The target was a peptidylprolyl isomerase from land plants (Embryophyta).

Target sequence: MGVEKQVIRPGNGPQPRPGQKVTVHCTGYGKNGDLSQKFWSTKDPGQQPFEFTIGKGSVIKGWDEGVLGMQLGEVARLRCSPDYAYGPSGFPAWGIQPNSVLDFEIEVLSAK

Starting nanobody, numbered sequentially along the chain: EVQLVESGGGLVQAGGSLRLSCVASGIDIEDSVIAWYRQPPGNERDWVATILGGLTFYADSVKGRFTVSRDNAKNTLYLQMNSLEPEDTATYYCWDYPNEIWGQGTLVTVSS

Predicted starting complex, target first:
């Protein structure tokens, strides 16, 4: 399974390389096992774009591997199998139950 | 290999404060998705708080009393616990979401 990508808007820049700091907008879906239910977004009031170092295993595998395949400026929906998301632990802060498939709509804003 | 080591637990009076530490190795705490969980005597582990990049999340039972923070230079996550109540008595654990690794725990006993 892993991560599957559906391009929403193609990018026009390079793909990130492992070790770069990547900044994204992200909207997550899959609350209570429902891929139509949002659990979190960087676009929510009081939120900001999210920055992480790609390819380091610091974030879930779906992000690490999925965003590596995305160009700067690209918007895509990443569907992550449970083992590429939060697995058996879930993520209580966002109401993500154990063994949830999650969708993330991600826009790559920068990579440096 | 990823390791998490908790410390700072002890006996404290109700209304008191305690700061727990979680020292990480094999990952960079700055980029990590790490949570504090607690296991009250005779009960299952309950989620307490999570840090994800620059974001912090708290269980309703601890909001306003507990604060997570980190010291990137020491690769350490902290849990500042204020206004402690007997119900906060538990073994406190760190959990690293991407690597699915628990620490060994540190015991907090809050006496009335």

All structures and binding outcomes described here were predicted by computation, and none was measured in an experiment.

The first design combined Leu55Gly in the binder's CDR2 with Tyr97Arg in CDR3. Leu55 had rested against the target's Trp40, and Tyr97 against its Tyr86 and Phe91. The pair was strongly disfavored by the calculation, and no reliable bound structure emerged. Removing a nonpolar side chain and putting a charge beside aromatic rings could each have been costly, so the starting sequence was kept.

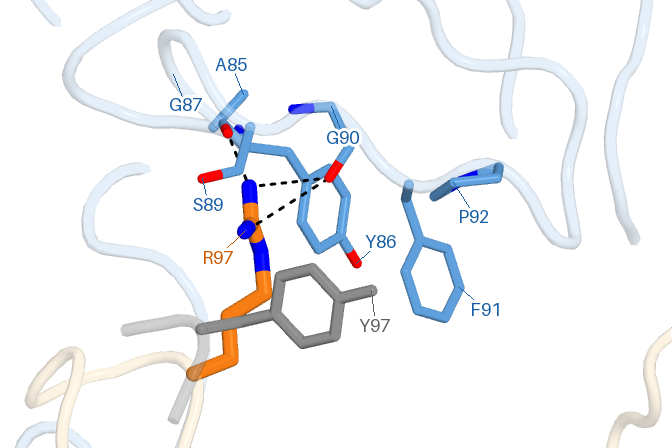
Tyr97Arg near the target's Tyr86, Ser89 and Phe91, with the old side chain gray, the new one orange and target residues blue. Throughout, dashed lines are the polar contacts of just the one model drawn; some don't hold up in repeat predictions, and the text doesn't count them.

Ser32Gln altered a CDR1 residue that only grazed the target's Ser58, while Leu55Val shortened the side chain on Trp40. Together they were predicted to weaken binding. The binder's placement became uncertain; valine may have fallen short of the tryptophan, or glutamine may have crowded its surroundings.

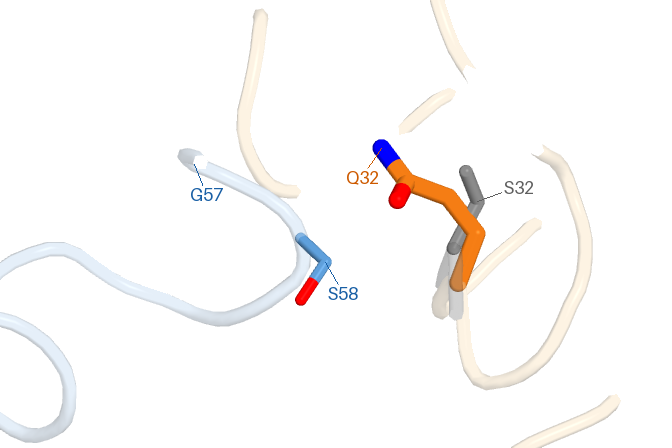
Ser32Gln beside the target's Gly57 and Ser58.

The next design carried Val33Ile, Leu52Ile and Phe57His. On the target, Val33 had touched Phe91, Leu52 had met Phe50, Phe91 and Trp94, and Phe57 had covered Ala93 and Trp94. Predicted binding weakened sharply. No dependable complex was modelled, and although changes of shape and polarity plausibly disturbed this aromatic patch, no single mutation could be blamed.

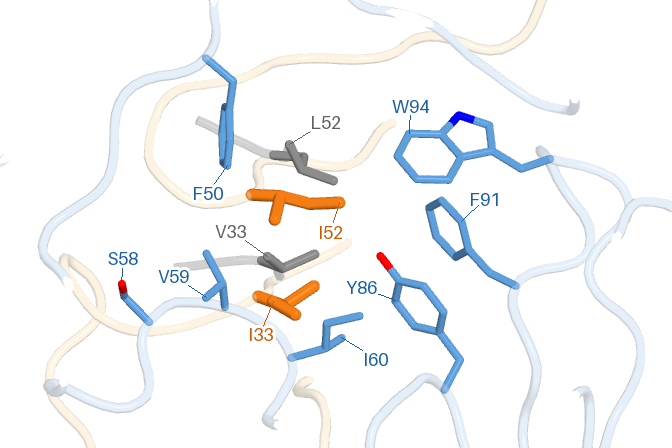
Leu52Ile and Val33Ile with the target's Phe50, Phe91 and Trp94.

Leu55Met changed the partner of the target's Trp40, and Glu100Arg reversed a CDR3 charge that lay in marginal contact with the target's Gly87 and Pro88. The calculation strongly favored this design, which became the best so far, with both mutations carried forward. Met55 stayed on Trp40, while Arg100 formed a salt bridge with the target's Asp83 and hydrogen bonds to the backbone of Pro82 and Asp83, in a short helix. A positive charge probably suited this acidic spot better than a negative one, though methionine's share was not separated.

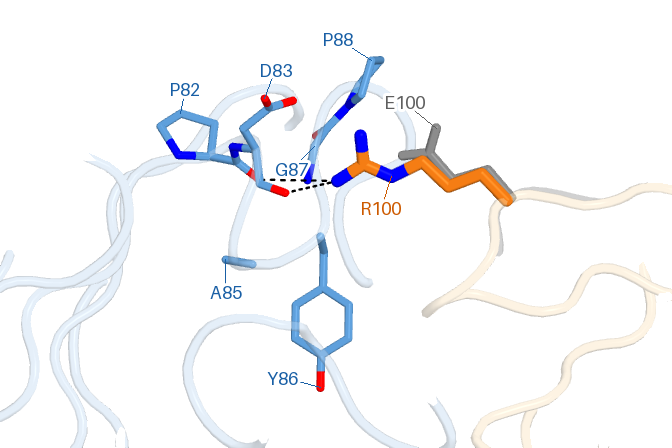
Glu100Arg near the target's Pro82, Asp83, Gly87 and Pro88.

On that background came Asp31Asn, Thr50Ile and Phe57Ile. Asp31 had hydrogen-bonded to the target's Thr53, Thr50 had touched Phe91, and Phe57 had lain on Ala93 and Trp94. The combination was predicted to weaken binding greatly and yielded no trustworthy binding geometry. The lost charge, the lost ring and the extra bulk at position 50 were all possible causes.

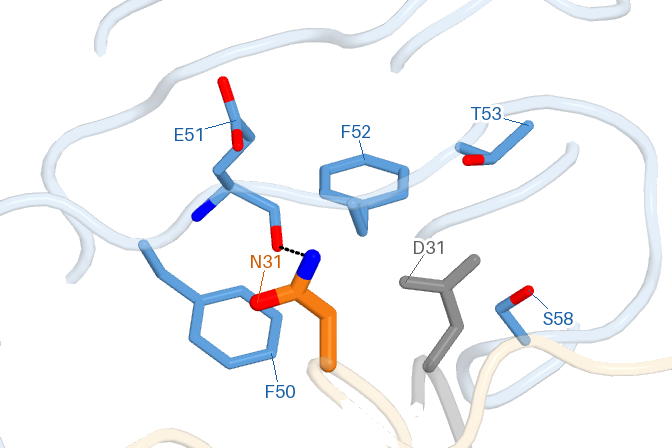
Asp31Asn near the target's Thr53 and Ser58.

Pro98Lys was tested alone, replacing the CDR3 proline that sat against the target's Ser58 and Val59. It was heavily disfavored by the calculation. With no credible complex to inspect, one possible explanation was that a long, charged side chain fitted poorly against this partly nonpolar loop.

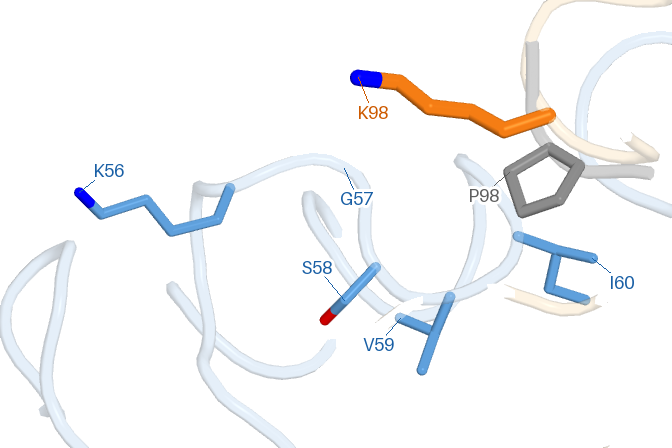
Pro98Lys beside the target's loop from Lys56 to Ile60.

Tyr97Glu and Pro98Thr changed neighboring residues, the first in contact with the target's Tyr86 and Phe91, the second with Ser58 and Val59. Binding was predicted to be much weaker, and the binder could not be placed with confidence. Both mutations made this part of CDR3 more polar, which may have undermined its hydrophobic packing.

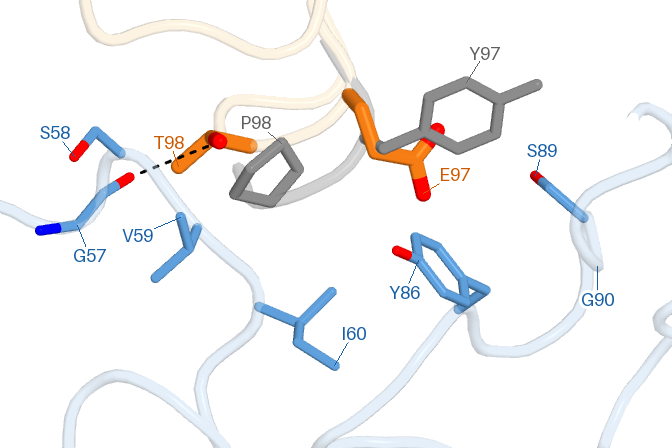
Tyr97Glu and Pro98Thr with the target's Ser58, Val59 and Tyr86.

Asn99Arg lengthened a CDR3 side chain that had hydrogen-bonded to the backbone of the target's Gly57. The mutation was predicted to strengthen binding and joined the best design so far. Arg99 kept that bond, added another to the backbone of Lys56 and lay against Gly57. Its reach and its several hydrogen-bond donors probably suited the loop's exposed backbone.

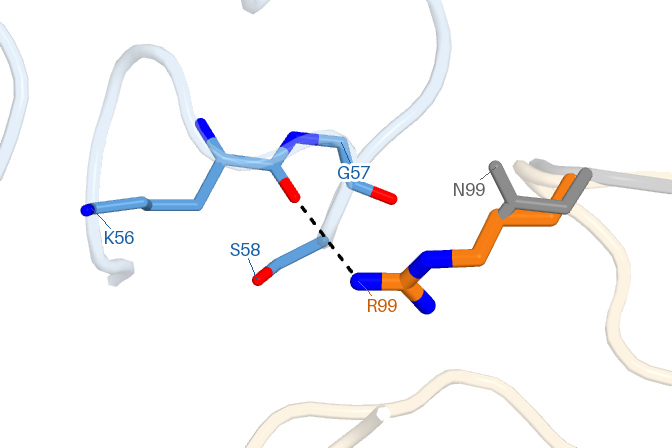
Asn99Arg beside the target's Lys56, Gly57 and Ser58.

Leu52Ile, Tyr97Phe and Pro98Ile were then combined. Leu52 had contacted the target's Phe50, Phe91 and Trp94, Tyr97 its Tyr86 and Phe91, and Pro98 its Ser58 and Val59. The calculation disfavored the result by a wide margin. Phe97 and Ile98 kept the old contacts and added Pro92 and Ile60, respectively, but Ile52 held only Trp94, and Arg99 lost its bond to Lys56. Branching nearer the backbone at position 52 was a plausible cause, although the missing tyrosine hydroxyl might also have mattered.

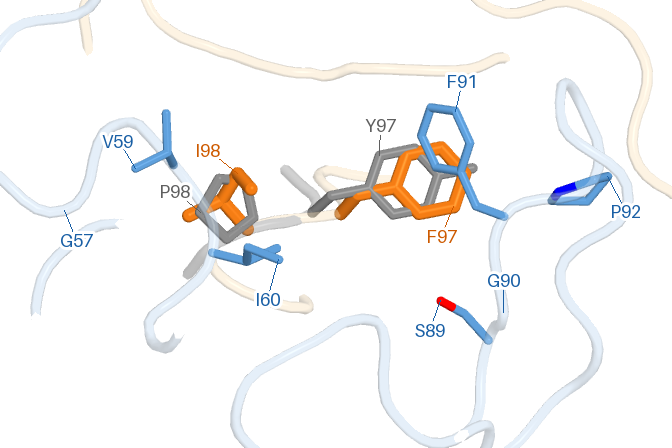
Tyr97Phe and Pro98Ile with the target's Val59, Ile60, Phe91 and Pro92.

Another design joined Asp31Glu, Leu52Thr and Phe57Ile. Asp31 had formed a salt bridge with the target's Lys21, while Leu52 and Phe57 shared the patch made by Phe50, Phe91, Ala93 and Trp94. A large loss of binding was predicted, with no well-defined bound arrangement. Smaller side chains at 52 and 57 may have left the aromatic rings poorly covered.

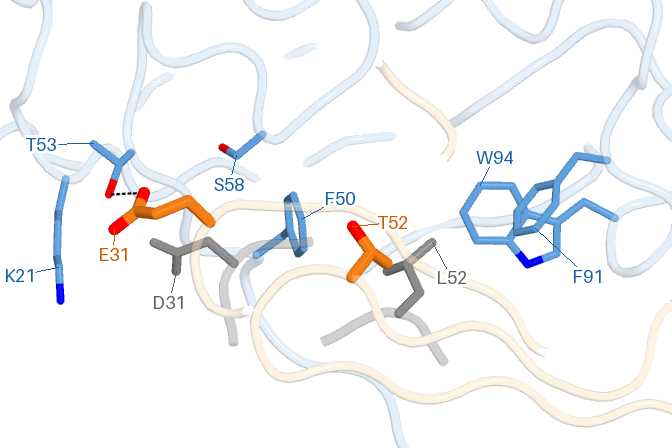
Asp31Glu and Leu52Thr near the target's Lys21, Phe50, Phe91 and Trp94.

Ser32Ala, Val33Ile and Pro98Ile came next. Ser32 had no persistent partner, Val33 touched the target's Phe91, and Pro98 met Ser58 and Val59. The set was favored by the calculation, and all three mutations entered the best design so far. Ala32 remained without steady contact, Ile33 stayed on Phe91, and Ile98 spanned Gly57, Val59 and Ile60. Elsewhere, the binder's Asp31 gained packing and a salt bridge with Lys56, and Met55 reached Trp94, while Arg99 and Arg100 lost their backbone bonds to Lys56 and Pro82, respectively. Fuller nonpolar packing may have reseated the binder. Both isoleucines had appeared in disfavored designs alongside Leu52Ile, which cast further suspicion on that mutation.

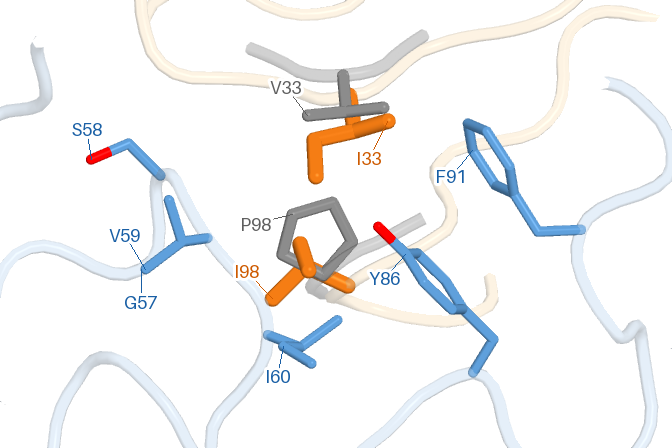
Pro98Ile and Val33Ile with the target's Gly57, Val59, Ile60 and Phe91.

Tyr97Leu replaced the ring that now lay against the target's Tyr86, Ser89 and Phe91. This single mutation was predicted to weaken binding greatly. Leu97 retained Tyr86 and Phe91 but not Ser89. The binder's Phe57 picked up Phe91, whereas Asp31 stopped packing against Lys56 and Arg100 lost a backbone bond to Ala85. Nonpolar character alone seemed insufficient here, and the site probably needed tyrosine's length and flat shape.

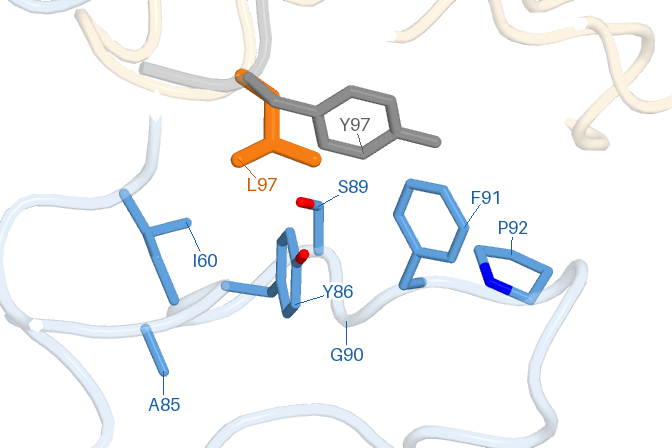
Tyr97Leu among the target's Tyr86, Ser89 and Phe91.

Asp31Phe and Arg100Tyr exchanged charges for rings. Asp31 had paired with the target's Lys56, and Arg100 had bonded to the backbone of Asp83 and Ala85. The calculation strongly disfavored the exchange. Phe31 merely brushed Phe50, Glu51 and Ser58, while Tyr100 lay on Pro88 and bonded to the backbone of Gly87. These contacts apparently could not replace the interactions of the charged residues.

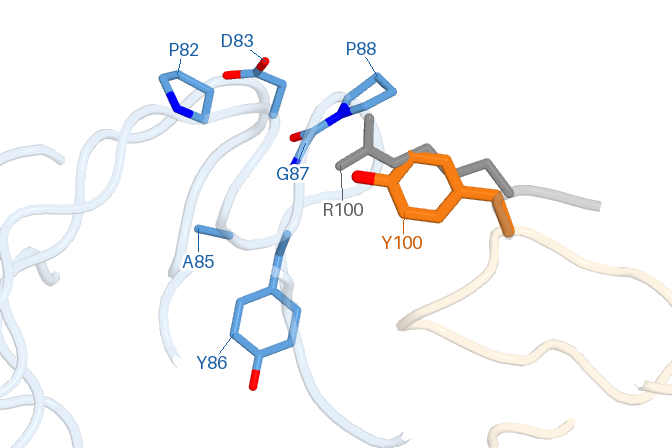
Arg100Tyr near the target's Asp83, Ala85, Gly87 and Pro88.

Asp28Gln and Asp31Tyr replaced the CDR1 aspartates that formed salt bridges with the target's Lys56. Weaker binding was predicted. Gln28 found no lasting partner, Tyr31 rested on Ser58, and the binder's Met55 lost Trp94. Leaving the lysine without its acidic partners was the likely cost.

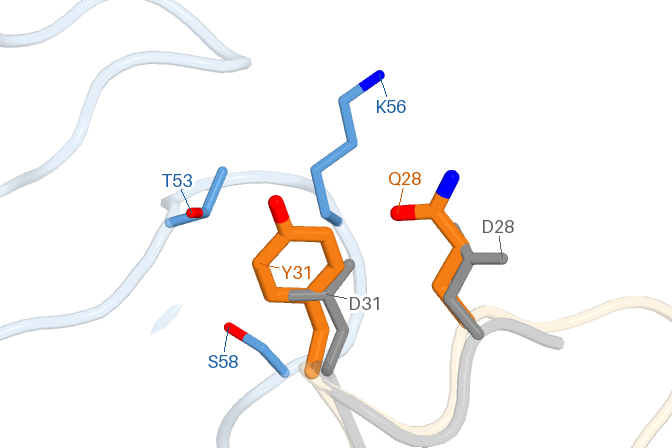
Asp31Tyr and Asp28Gln near the target's Thr53, Lys56 and Ser58.

Leu52Trp enlarged the residue nestled among the target's Phe50, Phe91 and Trp94. The calculation disfavored it. Trp52 touched Phe50 and Trp94 but not Phe91, and the binder's Met55 no longer reached Trp94. The rigid indole was probably too bulky to settle among all the rings.

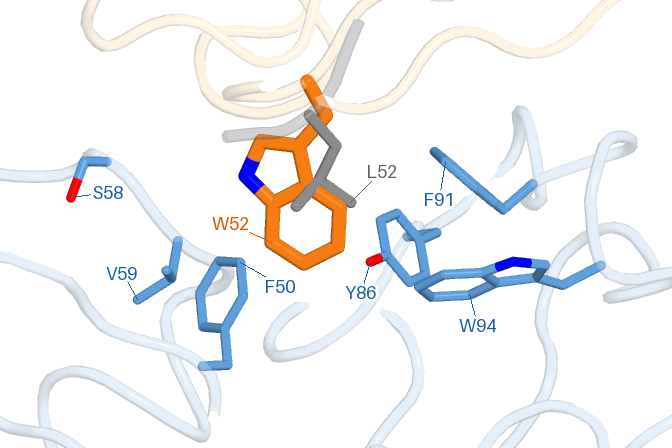
Leu52Trp among the target's Phe50, Phe91 and Trp94.

Met55Leu, Phe57Leu and Tyr97Asp were made together. Met55 had touched the target's Trp40, Phe50 and Trp94, Phe57 its Ala93 and Trp94, and Tyr97 its Tyr86, Ser89 and Phe91. Predicted binding fell steeply. Leu55 lost Phe50, Leu57 added Phe91, and Asp97 lost Ser89. Packing also disappeared between the binder's Asp31, Leu52 and Trp95 and the target's Lys56, Phe91 and Ser89, respectively. A carboxylate among aromatic rings was a likely liability, though the leucines may have contributed.

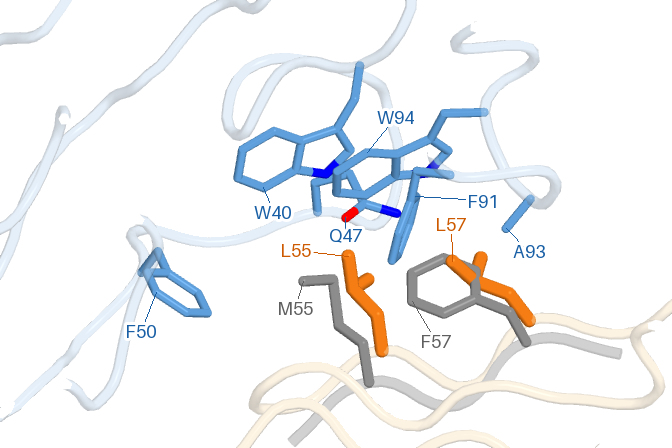
Met55Leu and Phe57Leu with the target's Trp40, Phe50, Ala93 and Trp94.

Leu52Val shortened the side chain between the target's Phe50, Phe91 and Trp94. It was predicted to weaken binding severely. Val52, like isoleucine before it, reached only Trp94. The binder's Ile98 gained Ser58, but Asp31 parted from Lys56 and Met55 from Trp40. Leucine, which branches farther from the backbone, seemed to fill a space that valine and isoleucine could not.

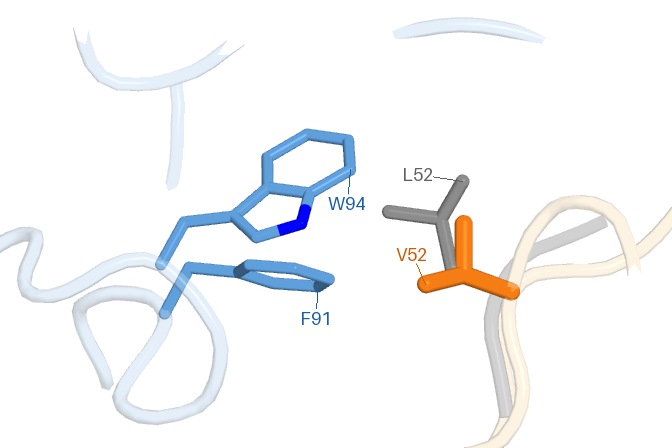
Leu52Val with the target's Phe91 and Trp94, the old binder superimposed on the new pose.

Ile98Val trimmed the residue lying along the target's Gly57, Val59 and Ile60. Predicted binding was essentially unchanged, and isoleucine was retained. Val98 touched only Gly57, but the binder's Ile33 gained Ser58 and Val59, and Arg99 recovered its backbone bond to Lys56. These neighbors may have compensated for the smaller side chain.

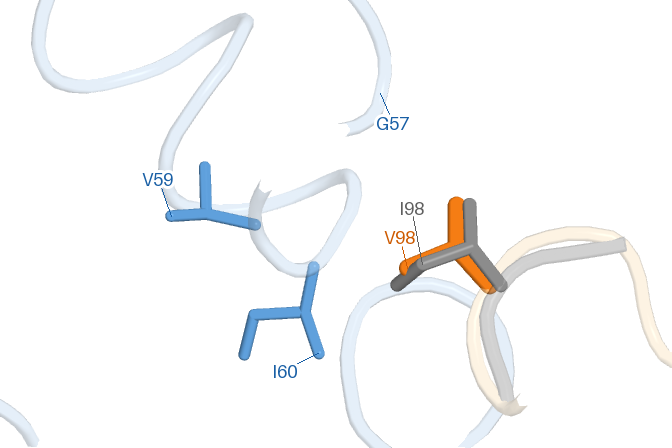
Ile98Val beside the target's Gly57, Val59 and Ile60.

The best design overall carried Ser32Ala, Val33Ile, Leu55Met, Pro98Ile, Asn99Arg and Glu100Arg. Its interface was modelled with confidence, and it was predicted to bind much more strongly than the starting nanobody.

Final sequence: EVQLVESGGGLVQAGGSLRLSCVASGIDIEDAIIAWYRQPPGNERDWVATILGGMTFYADSVKGRFTVSRDNAKNTLYLQMNSLEPEDTATYYCWDYIRRIWGQGTLVTVSS

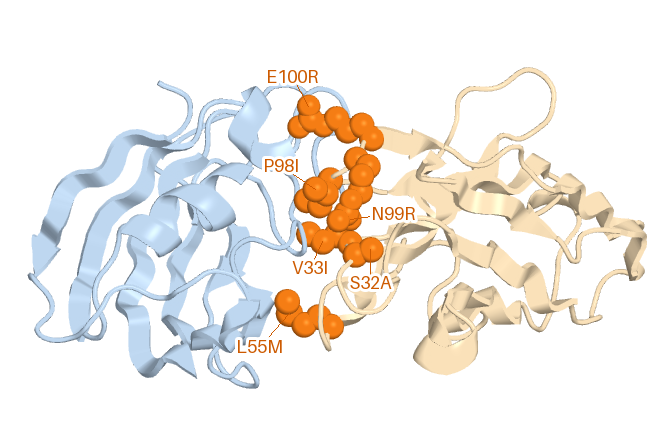
The final complex, with the target pale blue, the binder pale orange and side chains that differ from the start shown as orange spheres.

The predictions favored a closely fitted hydrophobic center on the target's Phe50, Tyr86, Phe91 and Trp94. The clearest preferences were for leucine at binder position 52 and tyrosine at 97, since every design replacing either was disfavored. Ile33, Thr50, Met55 and Phe57 extended this surface, although they were changed only in combinations, and the untested Trp47 and Trp95 completed it. At position 98, isoleucine and valine served about equally well beside the target's Gly57 to Ile60.

Around that center, the predictions favored aspartates at binder positions 28 and 31 facing the target's Lys56, arginine at 99 reaching the backbone of Gly57, and arginine at 100 near Asp83 and Ala85. They argued against charges at 97 or 98, beta-branched or oversized side chains at 52, and trading the charged rim for aromatic rings.